The target was a bacterial DUF433 domain-containing protein.

Target sequence: MQLEDYLEFINPNEIRLKGHRIGIEDIIKYYLDGYTPEQILQELPTLNLEKIYAVITYYLQNRSAMDAYLLRLWKQREQHYQEFITHPSPLRQRLQAVKQQREQEKLKHESSVSP

Starting nanobody (the binder), numbered sequentially along the chain: QVQLQESGGGLVQPGGSLRLSCAASGFNIFFSRMYWVRQAPEKGLEWVSTIEGFDGRTYYKDSVKGRFTVSRDNAKNTLYLQMNSLKPEDAAQYYCAKKKPGAPLGAKFDPDYYYRGQGTQVTVSS

The predicted pose of the binder on its target:
């Protein structure tokens, strides 16, 4: 059984856990934030410890390539987000205006009284 | 092994500014949730700010929001806290922190559960 047998390599920017729609980066992010495999299982209860350990082990065995993978994924997601917010829909424009009006009202009613 | 070293503290007048640095080694700061915490005399540790790994989303204690800015320089593996409009209530020993593996979720900011450095002192007086 190879570690790669747990993984599905869709393309250079998409590695999933085989049998799931979960990208391996979701598991790796928990690990990098100090979560144990058992704590990760509590957050992702459709998995099992064997699969979680396989992803973590694969990450550790391929640290340099996986760090580059994570950076590419994040750069793509940031680019797509910037394109989304740069061309706001009419609904988004109205929501932004409502938020600005509410913030202005907060400033008008801001109290200097401390408890 | 994870090591954190804070610097940049000092004495400033009320309304002044300081920039704290946290040099990190043993892990990649870009991928890591990081914290700034502080401890004033006769007080416990107090959360100041958080920066998430990856997207870098930031959160602040209400009393510092709008005055403090957490940021990171991934090339230098260094976390920063820009402190503007400093008040006497901000005087404290400041620490950067990272959760240790396996610490309970919601654990207190103490050495049993968090890596931190020696801290850097911020003093605000006229």
């Amino acid at each position: 059984m190879q570690l790669e047998d747990y993984l599905e390599f869709i393309n250079p920017n998409e590695i999933r856990l085989k049998g799931h729609r979960i990208g391996i980066e979701d598991i790796i992010k928990y690990y990098l934030d100090g979560y144990t495999p058992e704590q990760i299982l509590q957050e992702l209860p459709t998995l099992n410890l064997e699969k979680i350990y396989a992803v973590i082990t694969y990450y550790l065995q391929n640290r340099s390539a996986m760090d580059a993978y994570l950076l590419r994924l994040w750069k793509q997601r940031e680019q797509h987000y910037q394109e989304f917010i740069t061309h706001p829909s009419p609904l988004r424009q109205r929501l932004q205006a409502v938020k600005q009006q509410r913030e202005q009202e907060k400033l008008k009613h801001e109290s200097s009284v401390s408890p | 092994q994870v090591q954190l070293q804070e610097s940049g503290g000092g004495l400033v007048q009320p309304g002044g500014s300081l920039r704290l640095s946290c040099a990190a080694s043993g892990f990649n700061i870009f991928f890591s949730r990081m914290y700034w915490v502080r401890q004033a005399p006769e007080k416990g540790l107090e959360w100041v700010s958080t920066i998430e790994g990856f997207d870098g989303r930031t959160y602040y204690k209400d009393s510092v929001k709008g005055r403090f800015t957490v940021s990171r320089d991934n090339a230098k593996n260094t976390l920063y806290l820009q402190m503007n409009s400093l008040k006497p209530e901000d005087a404290a020993q400041y620490y950067c922190a990272k959760k240790k593996p396996g610490a309970p979720l919601g654990a207190k900011f103490d050495p049993d559960y968090y890596y931190r450095g020696q801290g850097t002192q911020v003093t605000v007086s006229s």

All structures and binding effects described here, however plausible, were computed rather than measured.

## Variant 1: F31I

Binder F31, in CDR1, lay against target helix residues L32, D67, L70 and L71. The calculation was indifferent to F31I, and the starting design remained the current lead. In a shifted pose, I31 contacted target L32 and W74, while binder S32 and R33 gained hydrogen bonds to target D33 and Y35. Other packing against target L70 and L71 was lost, so gains and losses may have balanced.

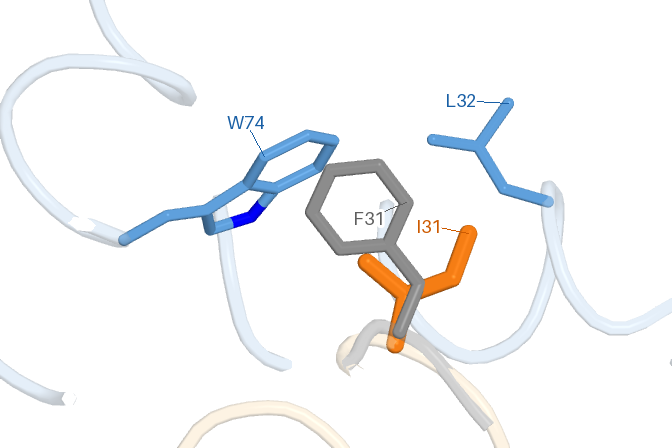
F31I with target L32 and W74; the old side chain is gray, the new one orange and the target residues blue. Dashes in these pictures mark polar contacts in a single prediction; the discussion ignores those that don't recur across predictions.

## Variant 2: K99F

In CDR3, binder K99 donated a hydrogen bond to the backbone of target loop residue G34. K99F was strongly disfavored by the calculation, and no reliable pose emerged. A phenyl ring cannot supply that bond, which probably contributed.

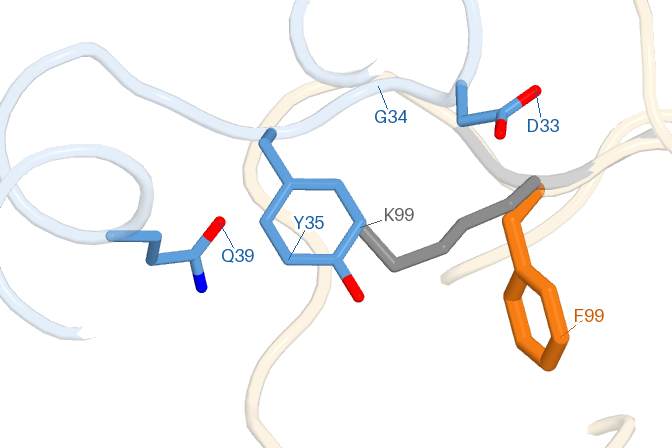
K99F with target D33, G34, Y35 and Q39.

## Variant 3: D55W

Binder D55, in CDR2, rested against target W74. The calculation disfavored D55W. The complex could not be modelled with confidence, but the bulky indole may have crowded the helix bearing target W74.

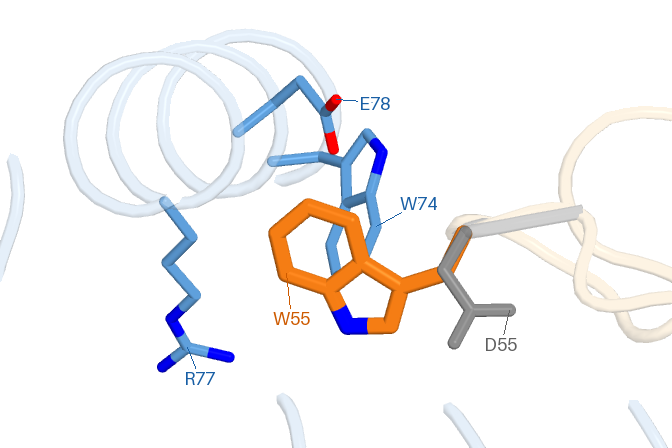
D55W beside target W74, R77 and E78.

## Variant 4: R33G/G53Y

Binder R33 (CDR1) hydrogen-bonded through its backbone to target D33, and binder G53 (CDR2) grazed target K29. Together, R33G/G53Y was heavily disfavored and gave no dependable pose. Loss of the positive charge, insertion of a large ring, or both could have been responsible.

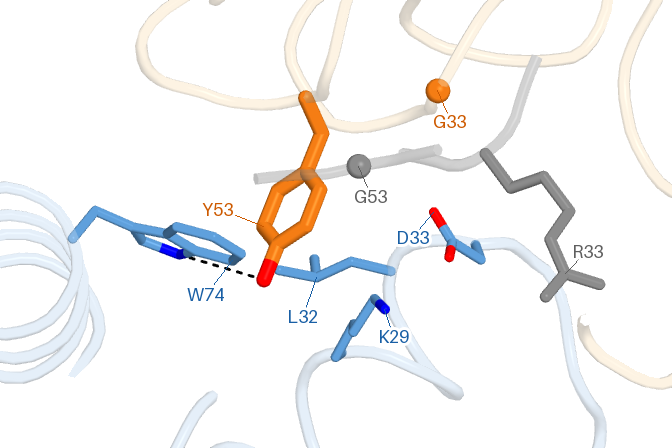
R33G/G53Y with target K29, L32, D33 and W74.

## Variant 5: F30M

Binder F30, in CDR1, covered target L71 and W74. F30M was neither favored nor disfavored and was not retained. Methionine reached the same residues, suggesting that this hydrophobic patch did not require an aromatic partner.

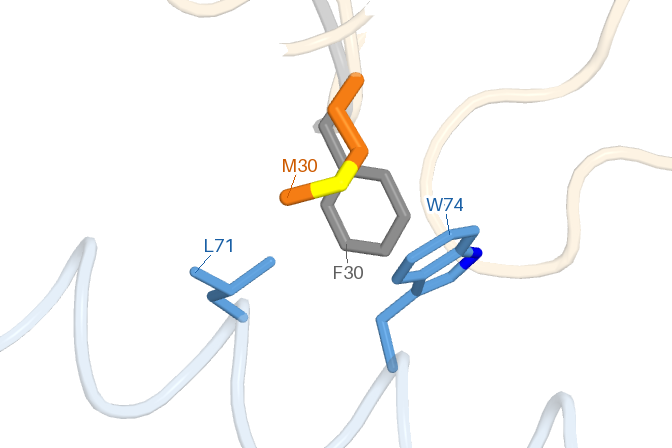
F30M against target L71 and W74.

## Variant 6: R33G

Binder R33, whose backbone bonded to target D33, was next mutated to glycine alone. This was disfavored by the calculation. G33 kept the bond, binder K108 gained contact with target V113, and binder E52 no longer sat near the like charge of target D33, so the contacts did not explain the result. Greater loop flexibility or the missing positive charge may have mattered. The penalty was smaller than for R33G/G53Y, implying that the tyrosine had added a cost in that pair.

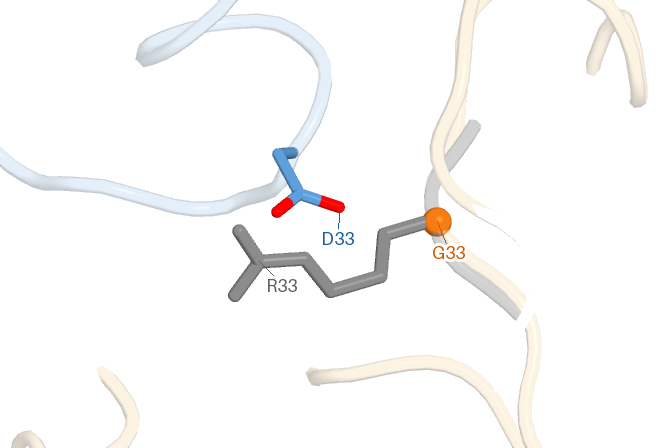
R33G with target D33.

## Variant 7: K99A

K99A removed the binder amine that bonded to the backbone of target G34. The calculation disfavored it by a wide margin, and the binder could not be placed reliably. Since a small and a large nonpolar residue fared alike, the likely cause was loss of the long, positively charged hydrogen-bond donor.

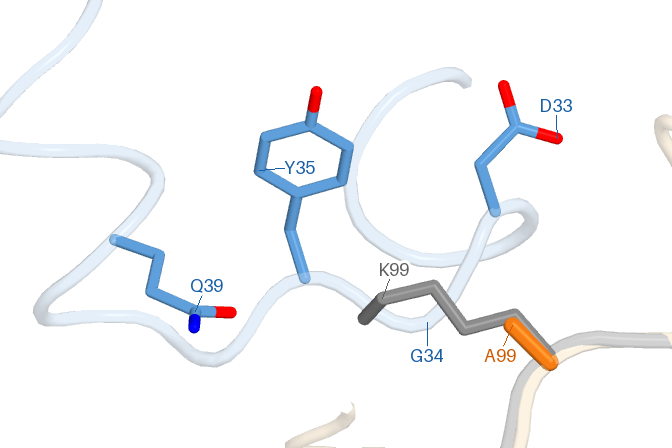
K99A with target D33, G34, Y35 and Q39.

## Variant 8: A103D

The backbone of binder A103, in CDR3, formed a hydrogen bond with target Q39. A103D proved strongly disfavored, leaving no trustworthy model of the contacts. Aspartate has the same backbone groups, so its side chain was presumably too large or too costly to strip of water so near the target.

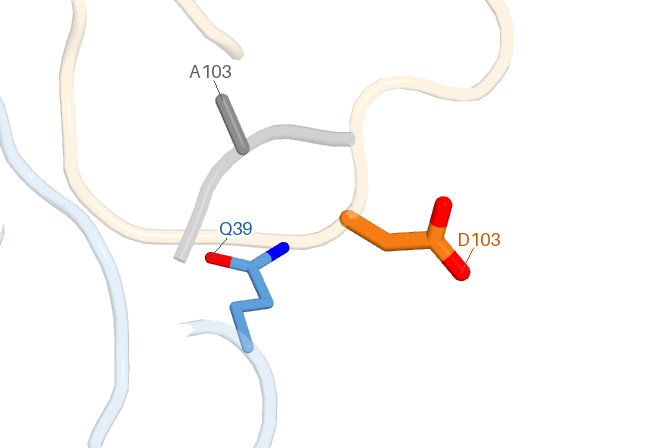
A103D beside target Q39.

## Variant 9: L105W

Binder L105, also in CDR3, leaned on the ring of target Y35. Its mutation to tryptophan was disfavored by the calculation. The resulting pose was uncertain; one possibility is that a site suited to leucine had too little room for an indole.

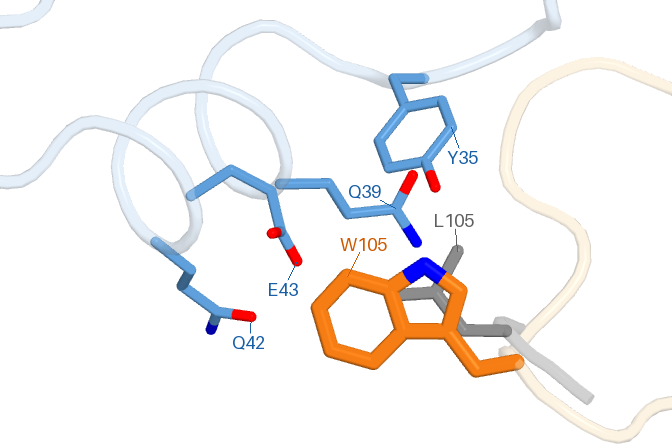
L105W with target Y35, Q39, Q42 and E43.

## Variant 10: K99R

Binder K99, the donor to the backbone of target G34, was replaced with arginine. The calculation favored K99R, which became the current lead. R99 bonded to the backbones of target D33 and G34, lay against target Y35 and hydrogen-bonded to target Q39, although binder D55 lost contact with target W74. The flat guanidinium group preserves lysine's charge while spreading donors over a wider area, which probably suited the carbonyls of this loop.

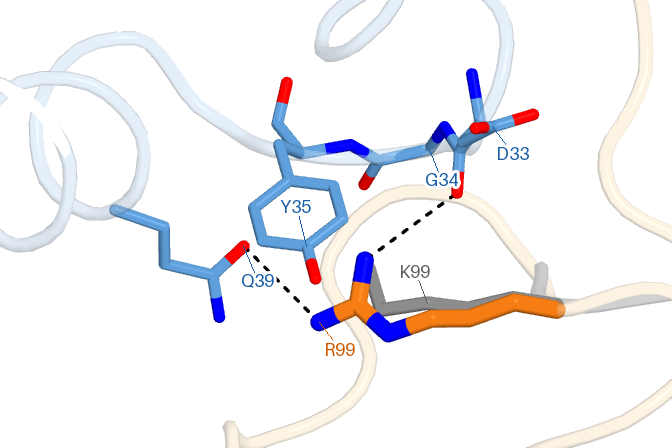
K99R with target D33, G34, Y35 and Q39.

## Variant 11: F31L/R33K

In the current lead, binder F31 contacted target L32, D67 and L70, and binder R33 had a salt bridge to target E103 besides its backbone bond to target D33. F31L/R33K was favored, and both mutations were carried forward with K99R. L31 stayed against target L32 and L70, while K33 kept both polar interactions despite lying near the like charge of target K106. Binder T50 gained a hydrogen bond and packing with target E103, and binder D55 met target R77, while binder W47 and T50 gave up other contacts. The smaller side chains may have let CDR2 settle differently, but neither mutation could be credited alone.

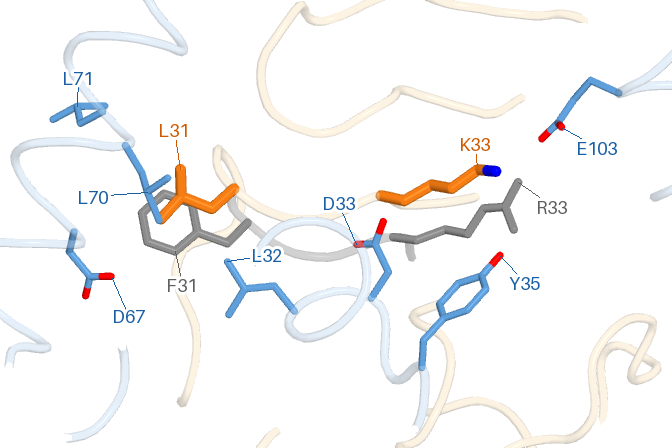
F31L/R33K with target L32, D33, Y35, D67, L70, L71 and E103.

## Variant 12: K98Y

Binder K98, in CDR3, hydrogen-bonded to the backbone of target L32. Relative to the current lead, K98Y was sharply disfavored. Tyrosine nevertheless kept the bond, and binder E52 gained a salt bridge with target K29, leaving the outcome unexplained by contacts. The lost charge or the bulk of the ring may have been at fault.

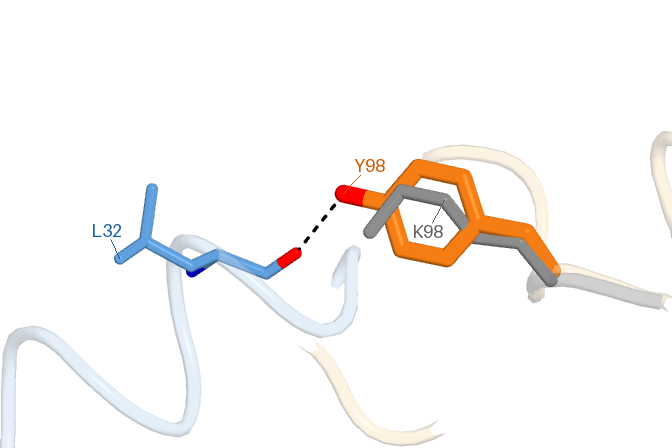
K98Y beside target L32.

## Variant 13: N28T/L105P

Binder N28, in CDR1, hydrogen-bonded to target D67, while binder L105 rested on target Y35 and Q39. The calculation disfavored N28T/L105P. T28 had no persistent target contact, P105 only brushed target Q39, and binder R99 lost its bond to the backbone of target D33. Either shorter side chain could have been costly, and proline may also have distorted CDR3.

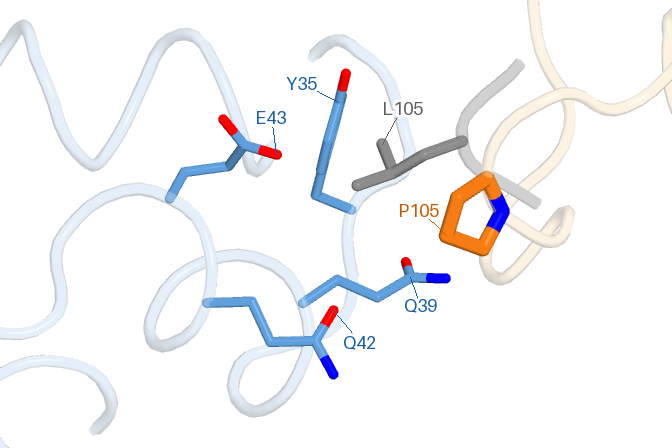
L105P with target Y35, Q39, Q42 and E43.

## Variant 14: A107G

Binder A107, in CDR3, made marginal contact with target E110. A107G made little difference to the calculation, and the current lead stood. Glycine skimmed target H109 and E110, while binder T50, Y59 and K108 lost packing against target E103, K99 and E110, respectively. The alanine methyl group apparently contributed little.

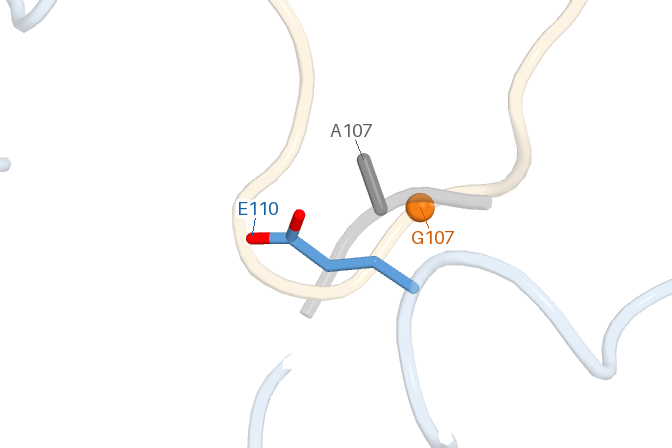
A107G near target E110.

## Variant 15: F30L

Binder F30 lay against target W74 in the current lead. The calculation showed no clear preference for F30L, which was set aside. Leucine contacted both target L71 and W74, while binder R99 lost its bond to the backbone of target D33. As with methionine, another sizeable hydrophobic residue seemed sufficient.

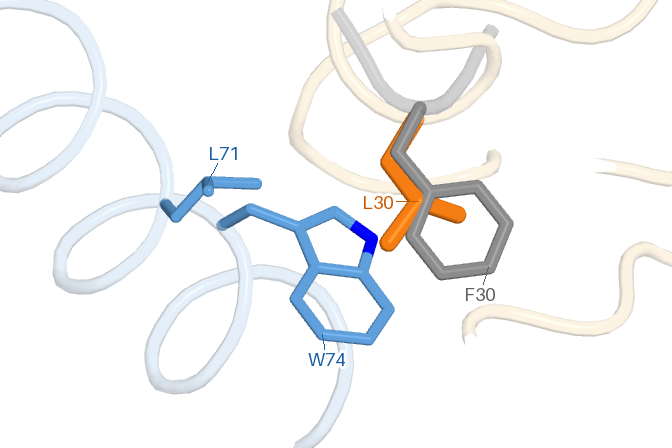
F30L against target L71 and W74.

## Variant 16: G53S

Binder G53 had no consistent target contact in the current lead. G53S was favored by the calculation and was carried forward. Serine touched target W74 only lightly. Elsewhere, binder L31 exchanged target L32 for D67 and binder R57 reached target K99, while binder Y35 and F54 lost contact with target L107 and L70, respectively. These changes offered no clear explanation, although a small side chain may have steadied CDR2 without the bulk of tyrosine.

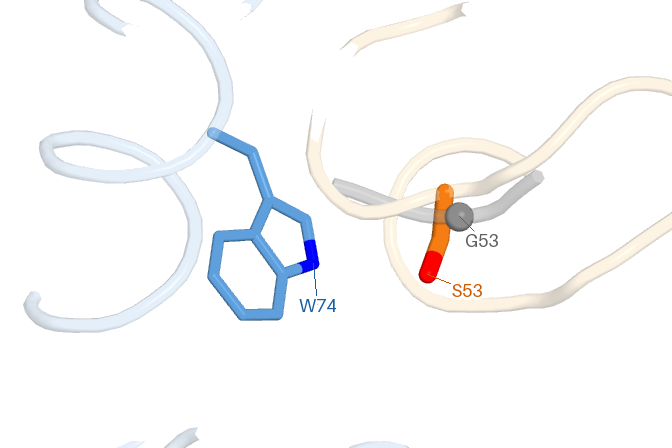
G53S beside target W74.

## Variant 17: F30I/L105V

Binder F30 now contacted target L71, and binder L105 still lay on target Y35 and Q39. F30I/L105V was disfavored. I30 reached target L71 and W74, and neighboring contacts rearranged, but V105 made only glancing contact with target Y35, Q39 and E43. Given the earlier tolerance at binder position 30, the shorter valine was the likelier cause, though neither mutation was tested alone.

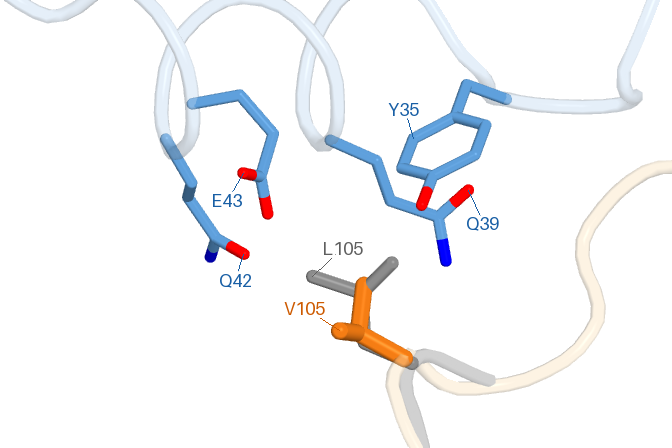
L105V with target Y35, Q39, Q42 and E43.

## Final design and target preferences

The best design overall was variant 16, carrying F31L/R33K/G53S/K99R, which the calculation strongly favored over the start. Its interface was predicted with confidence.

Final sequence: QVQLQESGGGLVQPGGSLRLSCAASGFNIFLSKMYWVRQAPEKGLEWVSTIESFDGRTYYKDSVKGRFTVSRDNAKNTLYLQMNSLKPEDAAQYYCAKRKPGAPLGAKFDPDYYYRGQGTQVTVSS

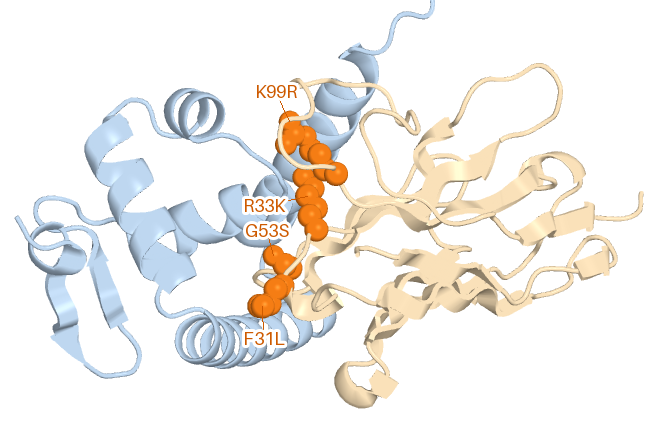
The final complex, with the target pale blue, the binder pale orange and the F31L/R33K/G53S/K99R side chains as orange spheres.

The predictions favored a binder whose CDR3 hydrogen-bonded to the target backbone from L32 to G34. This called for long, positively charged donors, with lysine at binder position 98 and preferably arginine at 99. Backbone bonds from binder G102 and A103 to target G34 and Q39 accompanied them, and leucine was the preferred residue at binder position 105, against target Y35 and Q39.

In CDR1, the preferred designs placed hydrophobic side chains at binder positions 30 and 31 against the helix bearing target L70, L71 and W74, with some freedom of shape. They also kept a basic residue at binder position 33, which in the final model joined binder T50 in engaging target E103. Serine was favored at binder position 53, and binder W47, Y59 and F109 extended the modelled interface along the target helix from K99 to L107.

The predictions argued most strongly against nonpolar residues at binder position 99, tyrosine at 98, aspartate at 103 and the R33G/G53Y pair. They also disfavored glycine alone at binder position 33 and tryptophan at 55 or 105. Proline and valine at 105 were likewise disfavored, though each was seen only alongside a second mutation.